# Side-chain changes in a minibinder for a Saprospirales STAS/SEC14 domain-containing protein

The starting design is a 77-residue minibinder that rests three helices and a C-terminal loop against a largely helical surface of a STAS/SEC14 domain-containing protein from Saprospirales. Every statement about binding is inferred from predicted structures, and neither structures nor outcomes have been measured.

Target sequence, possibly one domain of the protein: MSKAQPIHSQIDTRELLANAAKMGVQELEVLMRELNNVLSRKKHKDKDHRERELLRLINETVLAKEKRERYWTLSLQLEEGSISAEEHRELMQLAGEEEWLRNKRVAYLVELSQLRNLSLSQVMEEMGLKPPGHG

Starting binder sequence: MSSRYDRQFEELKRAIRSSDPTEEEKEALEQYAEARRSYKEAVARGDDPEVILDLSREFVRARIAVDDAFGFPLRRA

Here is the predicted structure of the unmutated complex.
């Protein structure tokens, strides 16, 4: 039952196939062309929906602004050698959360690149996440 | 859940490798992976707090270097 239709629709499909078997060759060729057109439109609609969903997920799957600012502040304290033990635990907890979200975001970007037939770098450039062409 | 995070990181590395990264991007990711591994192993061993602190500093530095190479900004520019 991998089709999008319920079990009742499978019964309808059997009747459709039985009727198609009664058709002449030219009539069947027209039916197949029209079914391919319907399928193509459904695939484009699904692709468009997923693409919009990926764009939303990429925008939302980031560390909250307050946590990003805290991470930056604590990372400077770590570099300067002024970080307390409690602050260090907080920083490494934020680092784990940031890594988790970043890795999910990259997976979404990879999926988007596949939908658009672009490289990951090209998608990131289009979204303003990576400067063009050089480091 | 270190194993979940580790599996996710391995998936990230595979995804980036398939994207034909530049040599600079590859080097930054390798340095990050090494710093990450060194830090996590030191924590697991229960190394001295000063050793763990030094390794965490290198881990955070490597994270920032990935930003410079790949554009995964900690701060959205």
């Amino acid at each position: 039952m991998s089709k999008a239709q319920p079990i009742h629709s499978q019964i309808d499909t059997r009747e459709l196939l039985a009727n198609a078997a009664k058709m002449g060759v030219q009539e069947l060729e027209v039916l197949m062309r029209e079914l391919n057109n319907v399928l193509s439109r459904k695939k484009h609609k699904d692709k468009d929906h997923r693409e919009r969903e990926l764009l939303r997920l990429i925008n939302e799957t980031v560390l909250a602004k307050e946590k990003r600012e805290r991470y930056w502040t604590l990372s400077l304290q770590l570099e300067e050698g002024s970080i307390s033990a409690e602050e260090h635990r907080e920083l490494m907890q934020l680092a784990g959360e940031e890594e988790w979200l970043r890795n999910k975001r990259v997976a979404y970007l990879v999926e988007l690149s596949q939908l658009r037939n672009l490289s990951l770098s090209q998608v990131m450039e289009e979204m303003g996440l990576k400067p063009p062409g050089h480091g | 859940m270190s194993s979940r995070y580790d599996r996710q990181f391995e998936e990230l590395k595979r995804a980036i490798r398939s994207s034909d990264p530049t040599e600079e991007e590859k080097e930054a990711l390798e340095q990050y992976a090494e710093a990450r591994r060194s830090y996590k192993e030191a924590v697991a061993r229960g190394d001295d707090p000063e050793v763990i602190l030094d390794l965490s500093r290198e881990f955070v530095r490597a994270r920032i270097a990935v930003d410079d190479a790949f554009g995964f900004p900690l701060r959205r520019a």

Binder helix 1 runs along target Trp100, Asn103 and Val106, while helix 2 makes polar contacts with target Glu99, Arg102 and Lys130. Helix 3 covers target Leu78, Glu79, His88 and Met92, and the loop that follows reaches target Tyr71, Trp72 and Met124. This design is the first lead.

## 1. R76L

Introduced into this binder, R76L is predicted to be neutral for binding. Arg76, in the binder's terminal loop, has no stable contact with the target, whereas leucine lies against target Tyr71 and Trp72. Leucine suits aromatic neighbours, but the added contact brings no evident benefit, and the starting design remains the current lead.

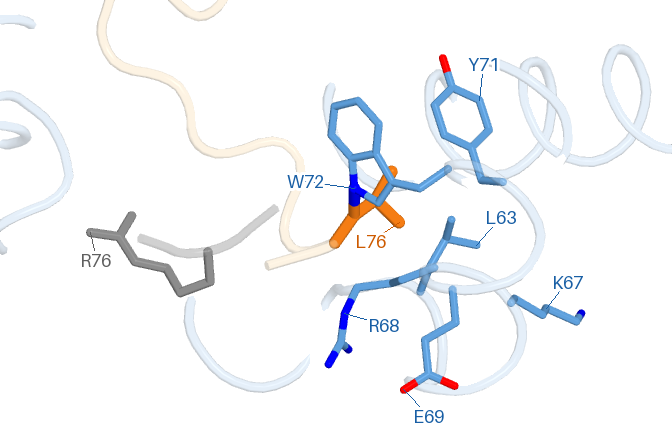
R76L beside target Tyr71 and Trp72, with the old binder overlaid on the new pose, the old side chain gray, the new one orange and target residues blue. Each close-up shows one of several predicted models, with close polar atoms joined by dashes; some don't hold up in repeat predictions, and the text doesn't count them.

## 2. L53A

L53A is expected to weaken binding greatly. Leu53, in binder helix 3, packs against target Leu78 and His88. Alanine holds neither, and binder Ser56 also loses its packing against His88. The leucine probably supplies the nonpolar bulk that seats this end of the helix, and it is retained.

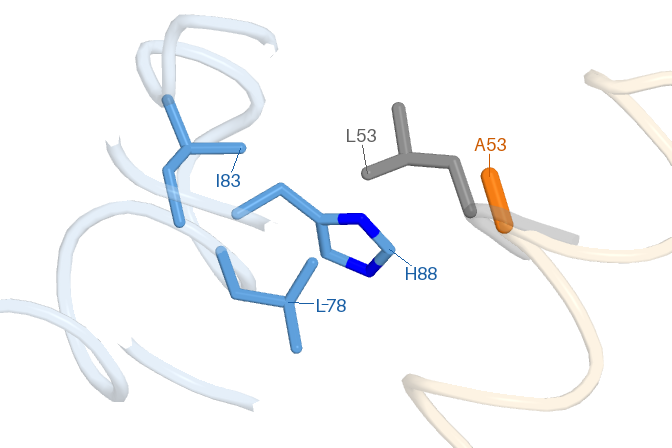
L53A with target Leu78, Ile83 and His88.

## 3. Y39F

With Y39F, affinity for the target is predicted to decrease. Both rings pack against target Met92 from binder helix 2, and the chemical difference is only a hydroxyl group. The contacts do not explain the loss. Tyr39 stays.

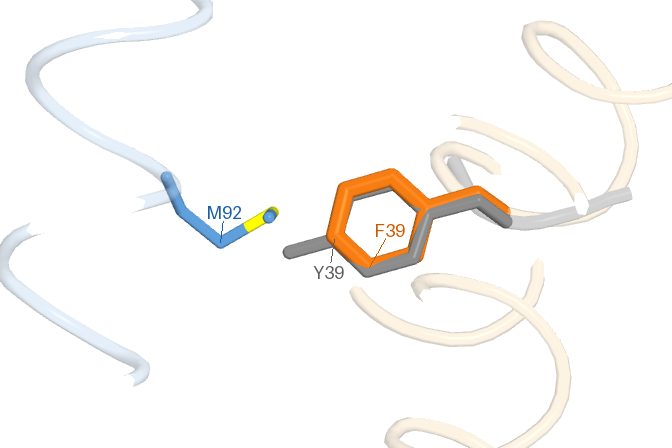
Y39F beside target Met92.

## 4. L12F

In the prediction, the L12F mutant looks like an improvement. Leu12, in binder helix 1, touches target Asn103 and Val106. Phenylalanine keeps these contacts and extends to target Arg102, against which binder Tyr32 now also packs. The backbone of binder Leu74 gains a hydrogen bond to target Arg68. A broad, flat ring plausibly fills this site better and can lie along an arginine side chain. This design becomes the current lead.

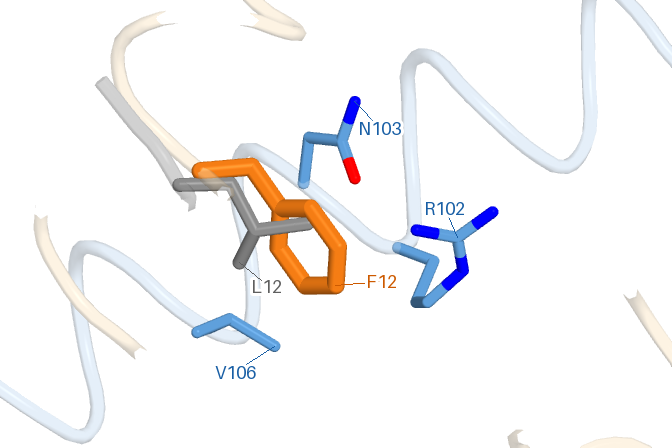
L12F with target Arg102, Asn103 and Val106.

## 5. F9L/E25R/R57Q

Our model suggests that F9L/E25R/R57Q severely hinders recognition of the target. Binder residue 9 only grazes target Glu99 and Asn103, before and after. Arg25 replaces the binder's salt bridge to target Lys130 with a hydrogen bond to target Ser121. In helix 3, Gln57 keeps the packing and backbone hydrogen bond at target Leu78 but loses contact with target Glu79. Both the charge reversal and the lost arginine could matter, although their effects cannot be separated here. None of the changes is kept.

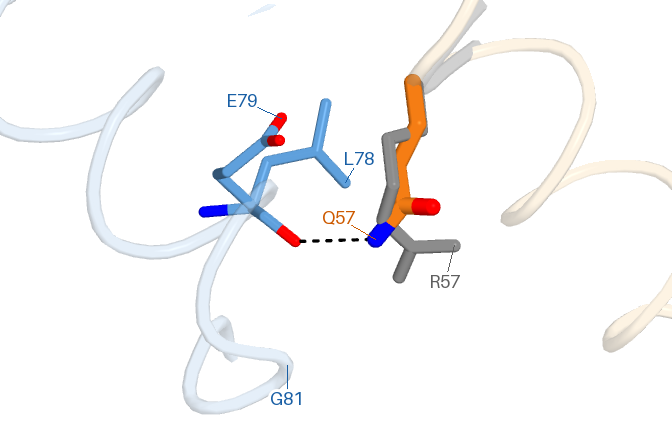
R57Q with target Leu78, Glu79 and Gly81.

## 6. F12I

Introduced into the current lead, F12I is a predicted setback for binding. Isoleucine retains target Asn103 and Val106 and adds Ala107, but neither it nor binder Tyr32 packs against target Arg102. As with leucine, the smaller aliphatic side chain falls short of that arginine, which suggests that reaching it is part of the ring's advantage. Phe12 is retained.

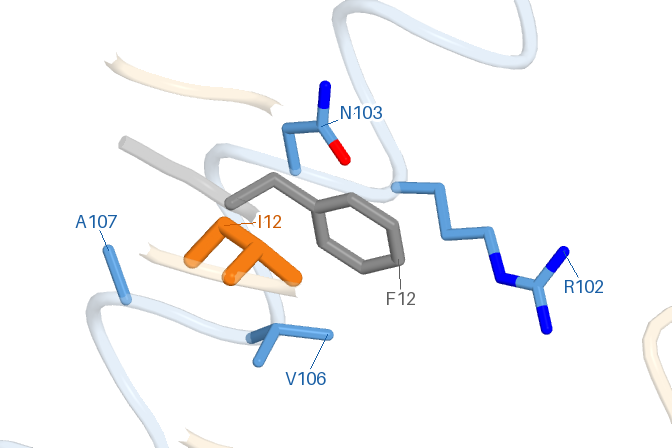
F12I with target Arg102, Asn103, Val106 and Ala107.

## 7. F9I

F9I is expected to weaken binding. Binder Phe9 makes only glancing contact with target Glu99 and Asn103, while isoleucine packs against Glu99. However, the hydrogen bonds from binder Gln8 to the target Trp100 backbone and from the binder Leu74 backbone to target Arg68 disappear. Phenylalanine may help position helix 1, a role for which a β-branched residue could be less suitable. The current lead stands.

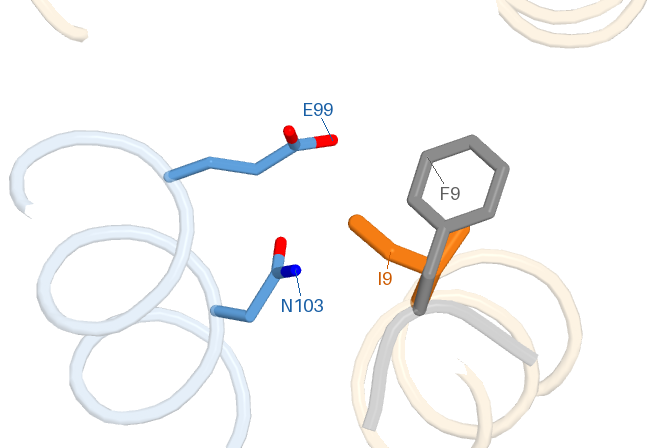
F9I near target Glu99 and Asn103.

## 8. S19Y

With S19Y, modelled affinity for the target decreases. Ser19, in binder helix 1, touches target Leu120. Tyrosine also reaches target Ser121, Met124 and Lys130 and hydrogen-bonds to the lysine, while the distant bond between binder Leu74 and target Arg68 is lost. The richer local contacts do not account for the outcome, though the bulky ring may disturb the overall fit. Ser19 stays.

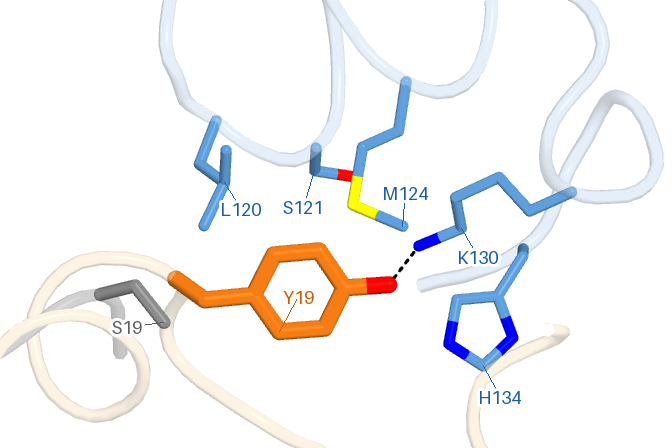
S19Y with target Leu120, Ser121, Met124 and Lys130.

## 9. F12L/R57K/F59Y

The F12L/R57K/F59Y mutant looks like a large step backward in the prediction. Binder Leu12 gives up target Arg102. Lys57 still packs against target Leu78 but loses the hydrogen bond to its backbone and the contact with target Glu79. Tyr59 keeps target Met92 and adds a hydrogen bond to target Glu99. Elsewhere, the salt bridge between binder Glu25 and target Lys130 breaks. Reversing the earlier gain at position 12 probably contributes, but the other changes may too. The design is set aside.

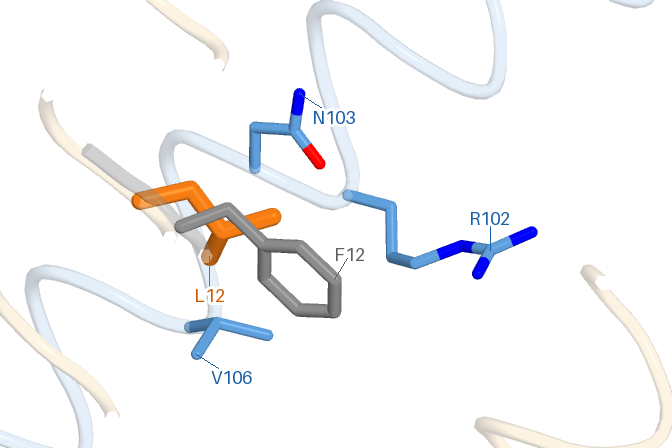
F12L with target Arg102, Asn103 and Val106.

## 10. R57M

Our model suggests that R57M hinders recognition of the target. Methionine preserves the binder's packing against target Leu78, but loses the hydrogen bond to that residue's backbone and the contact with target Glu79. Arginine seems well suited here because it combines a long nonpolar stem with a positive, hydrogen-bonding tip beside an acidic residue. Arg57 is kept.

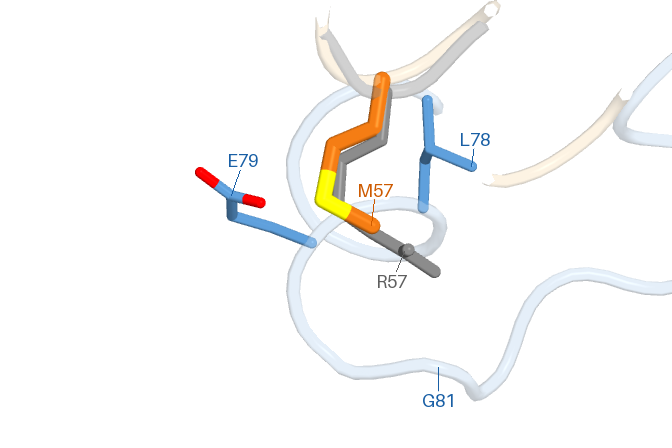
R57M with target Leu78, Glu79 and Gly81.

## 11. E25Q/R63Q/R75H

Introduced together, E25Q/R63Q/R75H is a predicted improvement for binding. Binder Gln25 exchanges the salt bridge with target Lys130 for a hydrogen bond to its backbone. Arg63, in binder helix 3, pairs with target Glu98 but sits close to the like charge of target Arg102. Glutamine removes that apposition and hydrogen-bonds to target Tyr71, Glu98 and the Ala95 backbone. His75 packs against target Trp72, as arginine does.

Helix 3 also gains packing, including binder Val60 against target Leu91 and binder Ile64 against target Tyr71. A neutral amide plausibly suits the mixed charges around position 63, but no single change can be credited. All three carry forward in the new current lead.

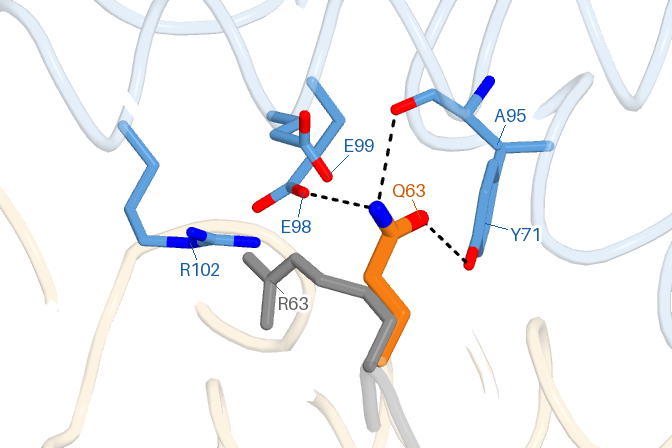
R63Q with target Tyr71, Ala95, Glu98 and Arg102.

## 12. P73W

P73W is expected to leave binding about as it is. In the binder's terminal loop, tryptophan keeps the proline's contact with target Val62 and adds target Arg105, while binder His75 loses its packing against target Trp72. The gain and loss may offset each other. Pro73 remains.

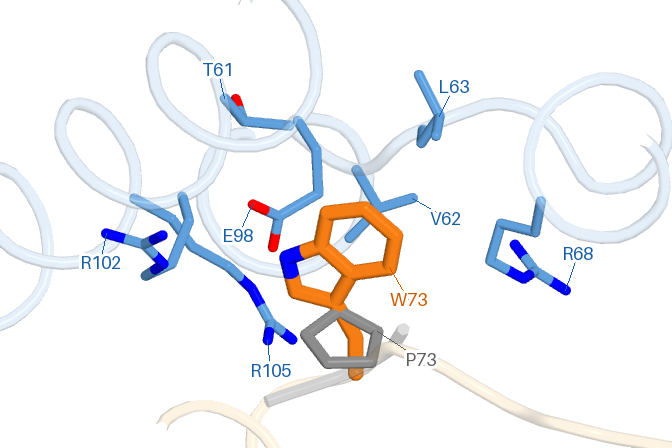
P73W with target Val62 and Arg105.

## 13. Y39L/R57M/V60I

With Y39L/R57M/V60I, predicted affinity stays roughly level. Binder Leu39 only brushes target Met92, while the larger Ile60 adds Met92 to the valine's contacts with target Tyr71, Leu78 and Leu91. Met57 lacks the backbone hydrogen bond but here touches both target Leu78 and Glu79. Binder Leu53 and Phe59 lose their packing against target Leu78 and Met92, respectively. Since R57M alone is unfavorable in an earlier lead, the accompanying changes or the newer background may compensate for it. The current lead is unchanged.

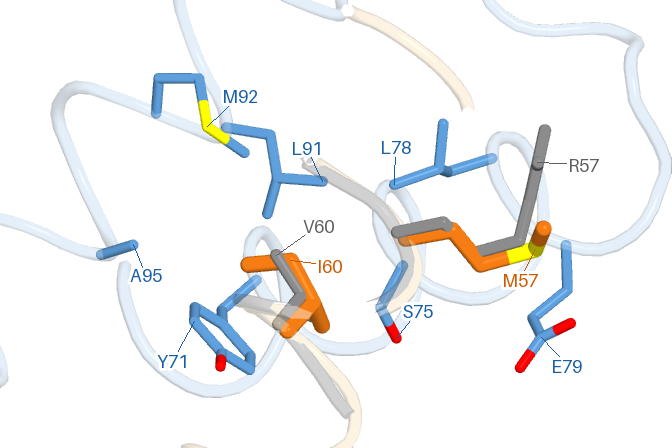
V60I and R57M with target Tyr71, Leu78, Glu79, Leu91 and Met92.

## 14. R61N

As modelled, the R61N mutant looks much like the current lead. Arg61, in binder helix 3, packs against target Glu79 and forms a salt bridge with it, whereas asparagine offers a hydrogen bond. A neutral polar partner appears sufficient, perhaps because binder Arg57 still provides positive charge nearby. The change is not adopted.

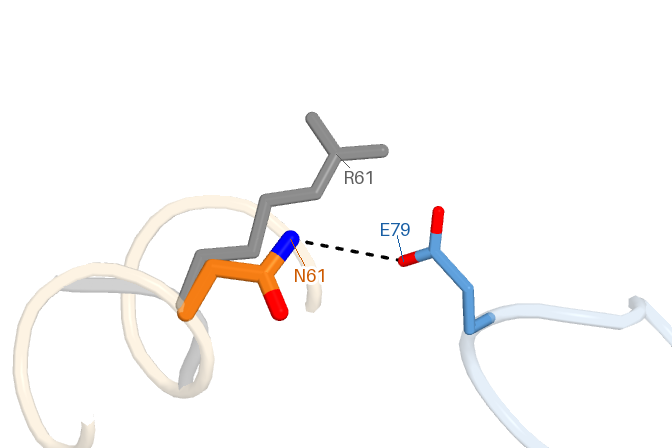
R61N beside target Glu79.

## 15. D20E

Our model suggests that D20E has little effect on recognition of the target. This binder loop residue meets target Gly133 through a hydrogen bond between backbones. That bond survives, as is reasonable when the side chain merely grows longer and keeps its charge. Asp20 stays.

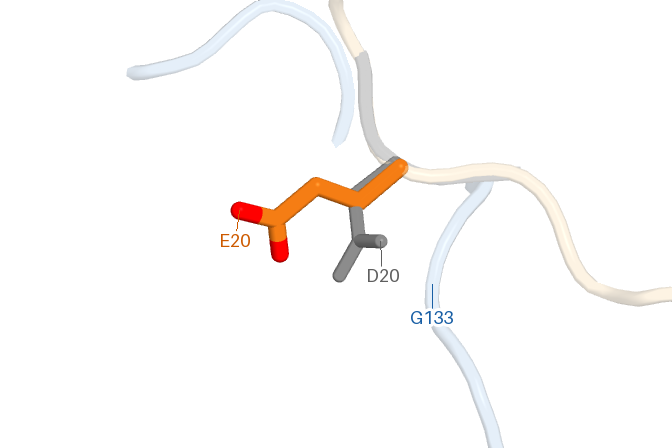
D20E beside target Gly133.

## 16. Y32R/V66E/L74V

Introduced into the current lead, Y32R/V66E/L74V is predicted to set binding back. Binder Tyr32 hydrogen-bonds to target Glu99 and Arg102; arginine instead pairs with target Glu98 and brings positive charge close to Arg102. Binder Glu66 forms a salt bridge with Arg102, which valine scarcely contacts. Val74 loses the leucine's packing against target Tyr71 and Glu98, and binder Phe12 loses contact with Arg102. The new salt bridges apparently fail to repay the lost packing and hydrogen bonds, though the individual effects are unresolved. None of the changes is kept.

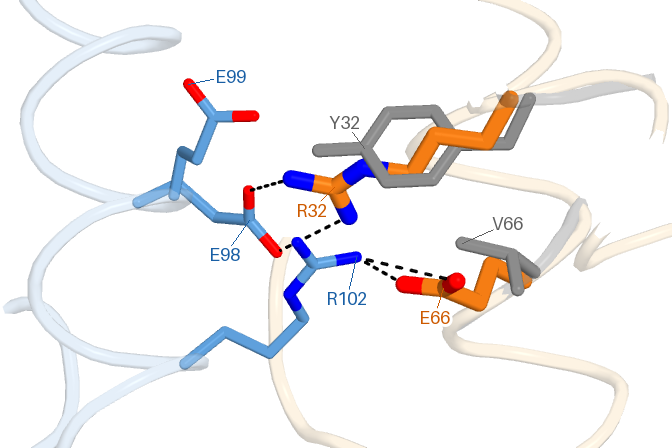
Y32R and V66E with target Glu98, Glu99 and Arg102.

## 17. A15E

A15E is expected to leave binding essentially unchanged. Ala15, in binder helix 1, lightly touches target Val106, Val110 and Leu120. Glutamate packs against target Ala107 and Val110, but its charge finds no partner on this nonpolar patch, and binder Phe70 and Phe72 lose contact with target Met124. These effects may cancel, and Ala15 is retained.

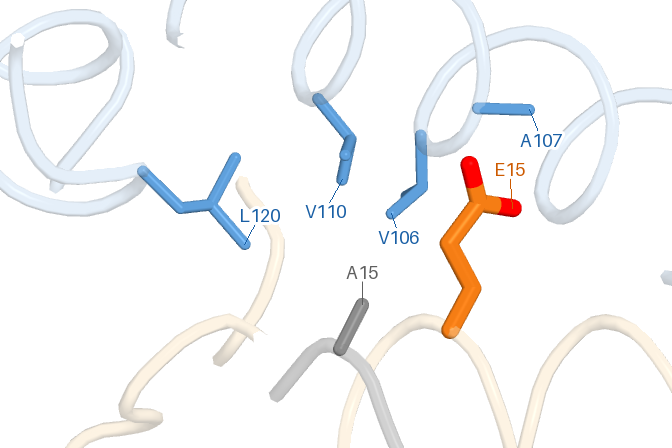
A15E with target Val106, Ala107, Val110 and Leu120.

## The best design and what the target favors

The best design is that of section 11, which carries L12F/E25Q/R63Q/R75H. Its interface is predicted with confidence, and its computed binding is far better than that of the starting design.

Final binder sequence: MSSRYDRQFEEFKRAIRSSDPTEEQKEALEQYAEARRSYKEAVARGDDPEVILDLSREFVRAQIAVDDAFGFPLHRA

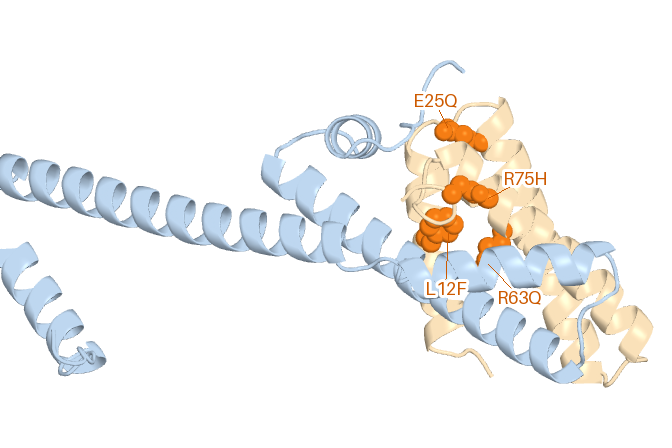
The final complex, with the target pale blue, the binder pale orange and the side chains that differ from the start shown as orange spheres.

The predictions favor an aromatic ring at binder position 12, spanning target Arg102, Asn103 and Val106, and leucine-sized nonpolar bulk at position 53, against target Leu78 and His88. Arginine is preferred at position 57 beside target Leu78 and Glu79, although methionine is tolerated in one combination. Phe9 and Tyr39 are worth keeping for reasons their contacts do not fully reveal. Gln25, Gln63 and His75 are favored as a group, with Gln63 offering neutral hydrogen bonds amid the target's opposing charges. More tentatively, the predictions support keeping Tyr32 and Leu74.

They disfavor shortening position 53 to alanine, aliphatic residues at position 12 and a bulky tyrosine at position 19, and they give some reason to avoid positive charge beside target Arg102. Binder positions 15, 20, 61, 73 and 76 tolerate the changes tried, but extra contact at these peripheral sites does not by itself improve predicted binding.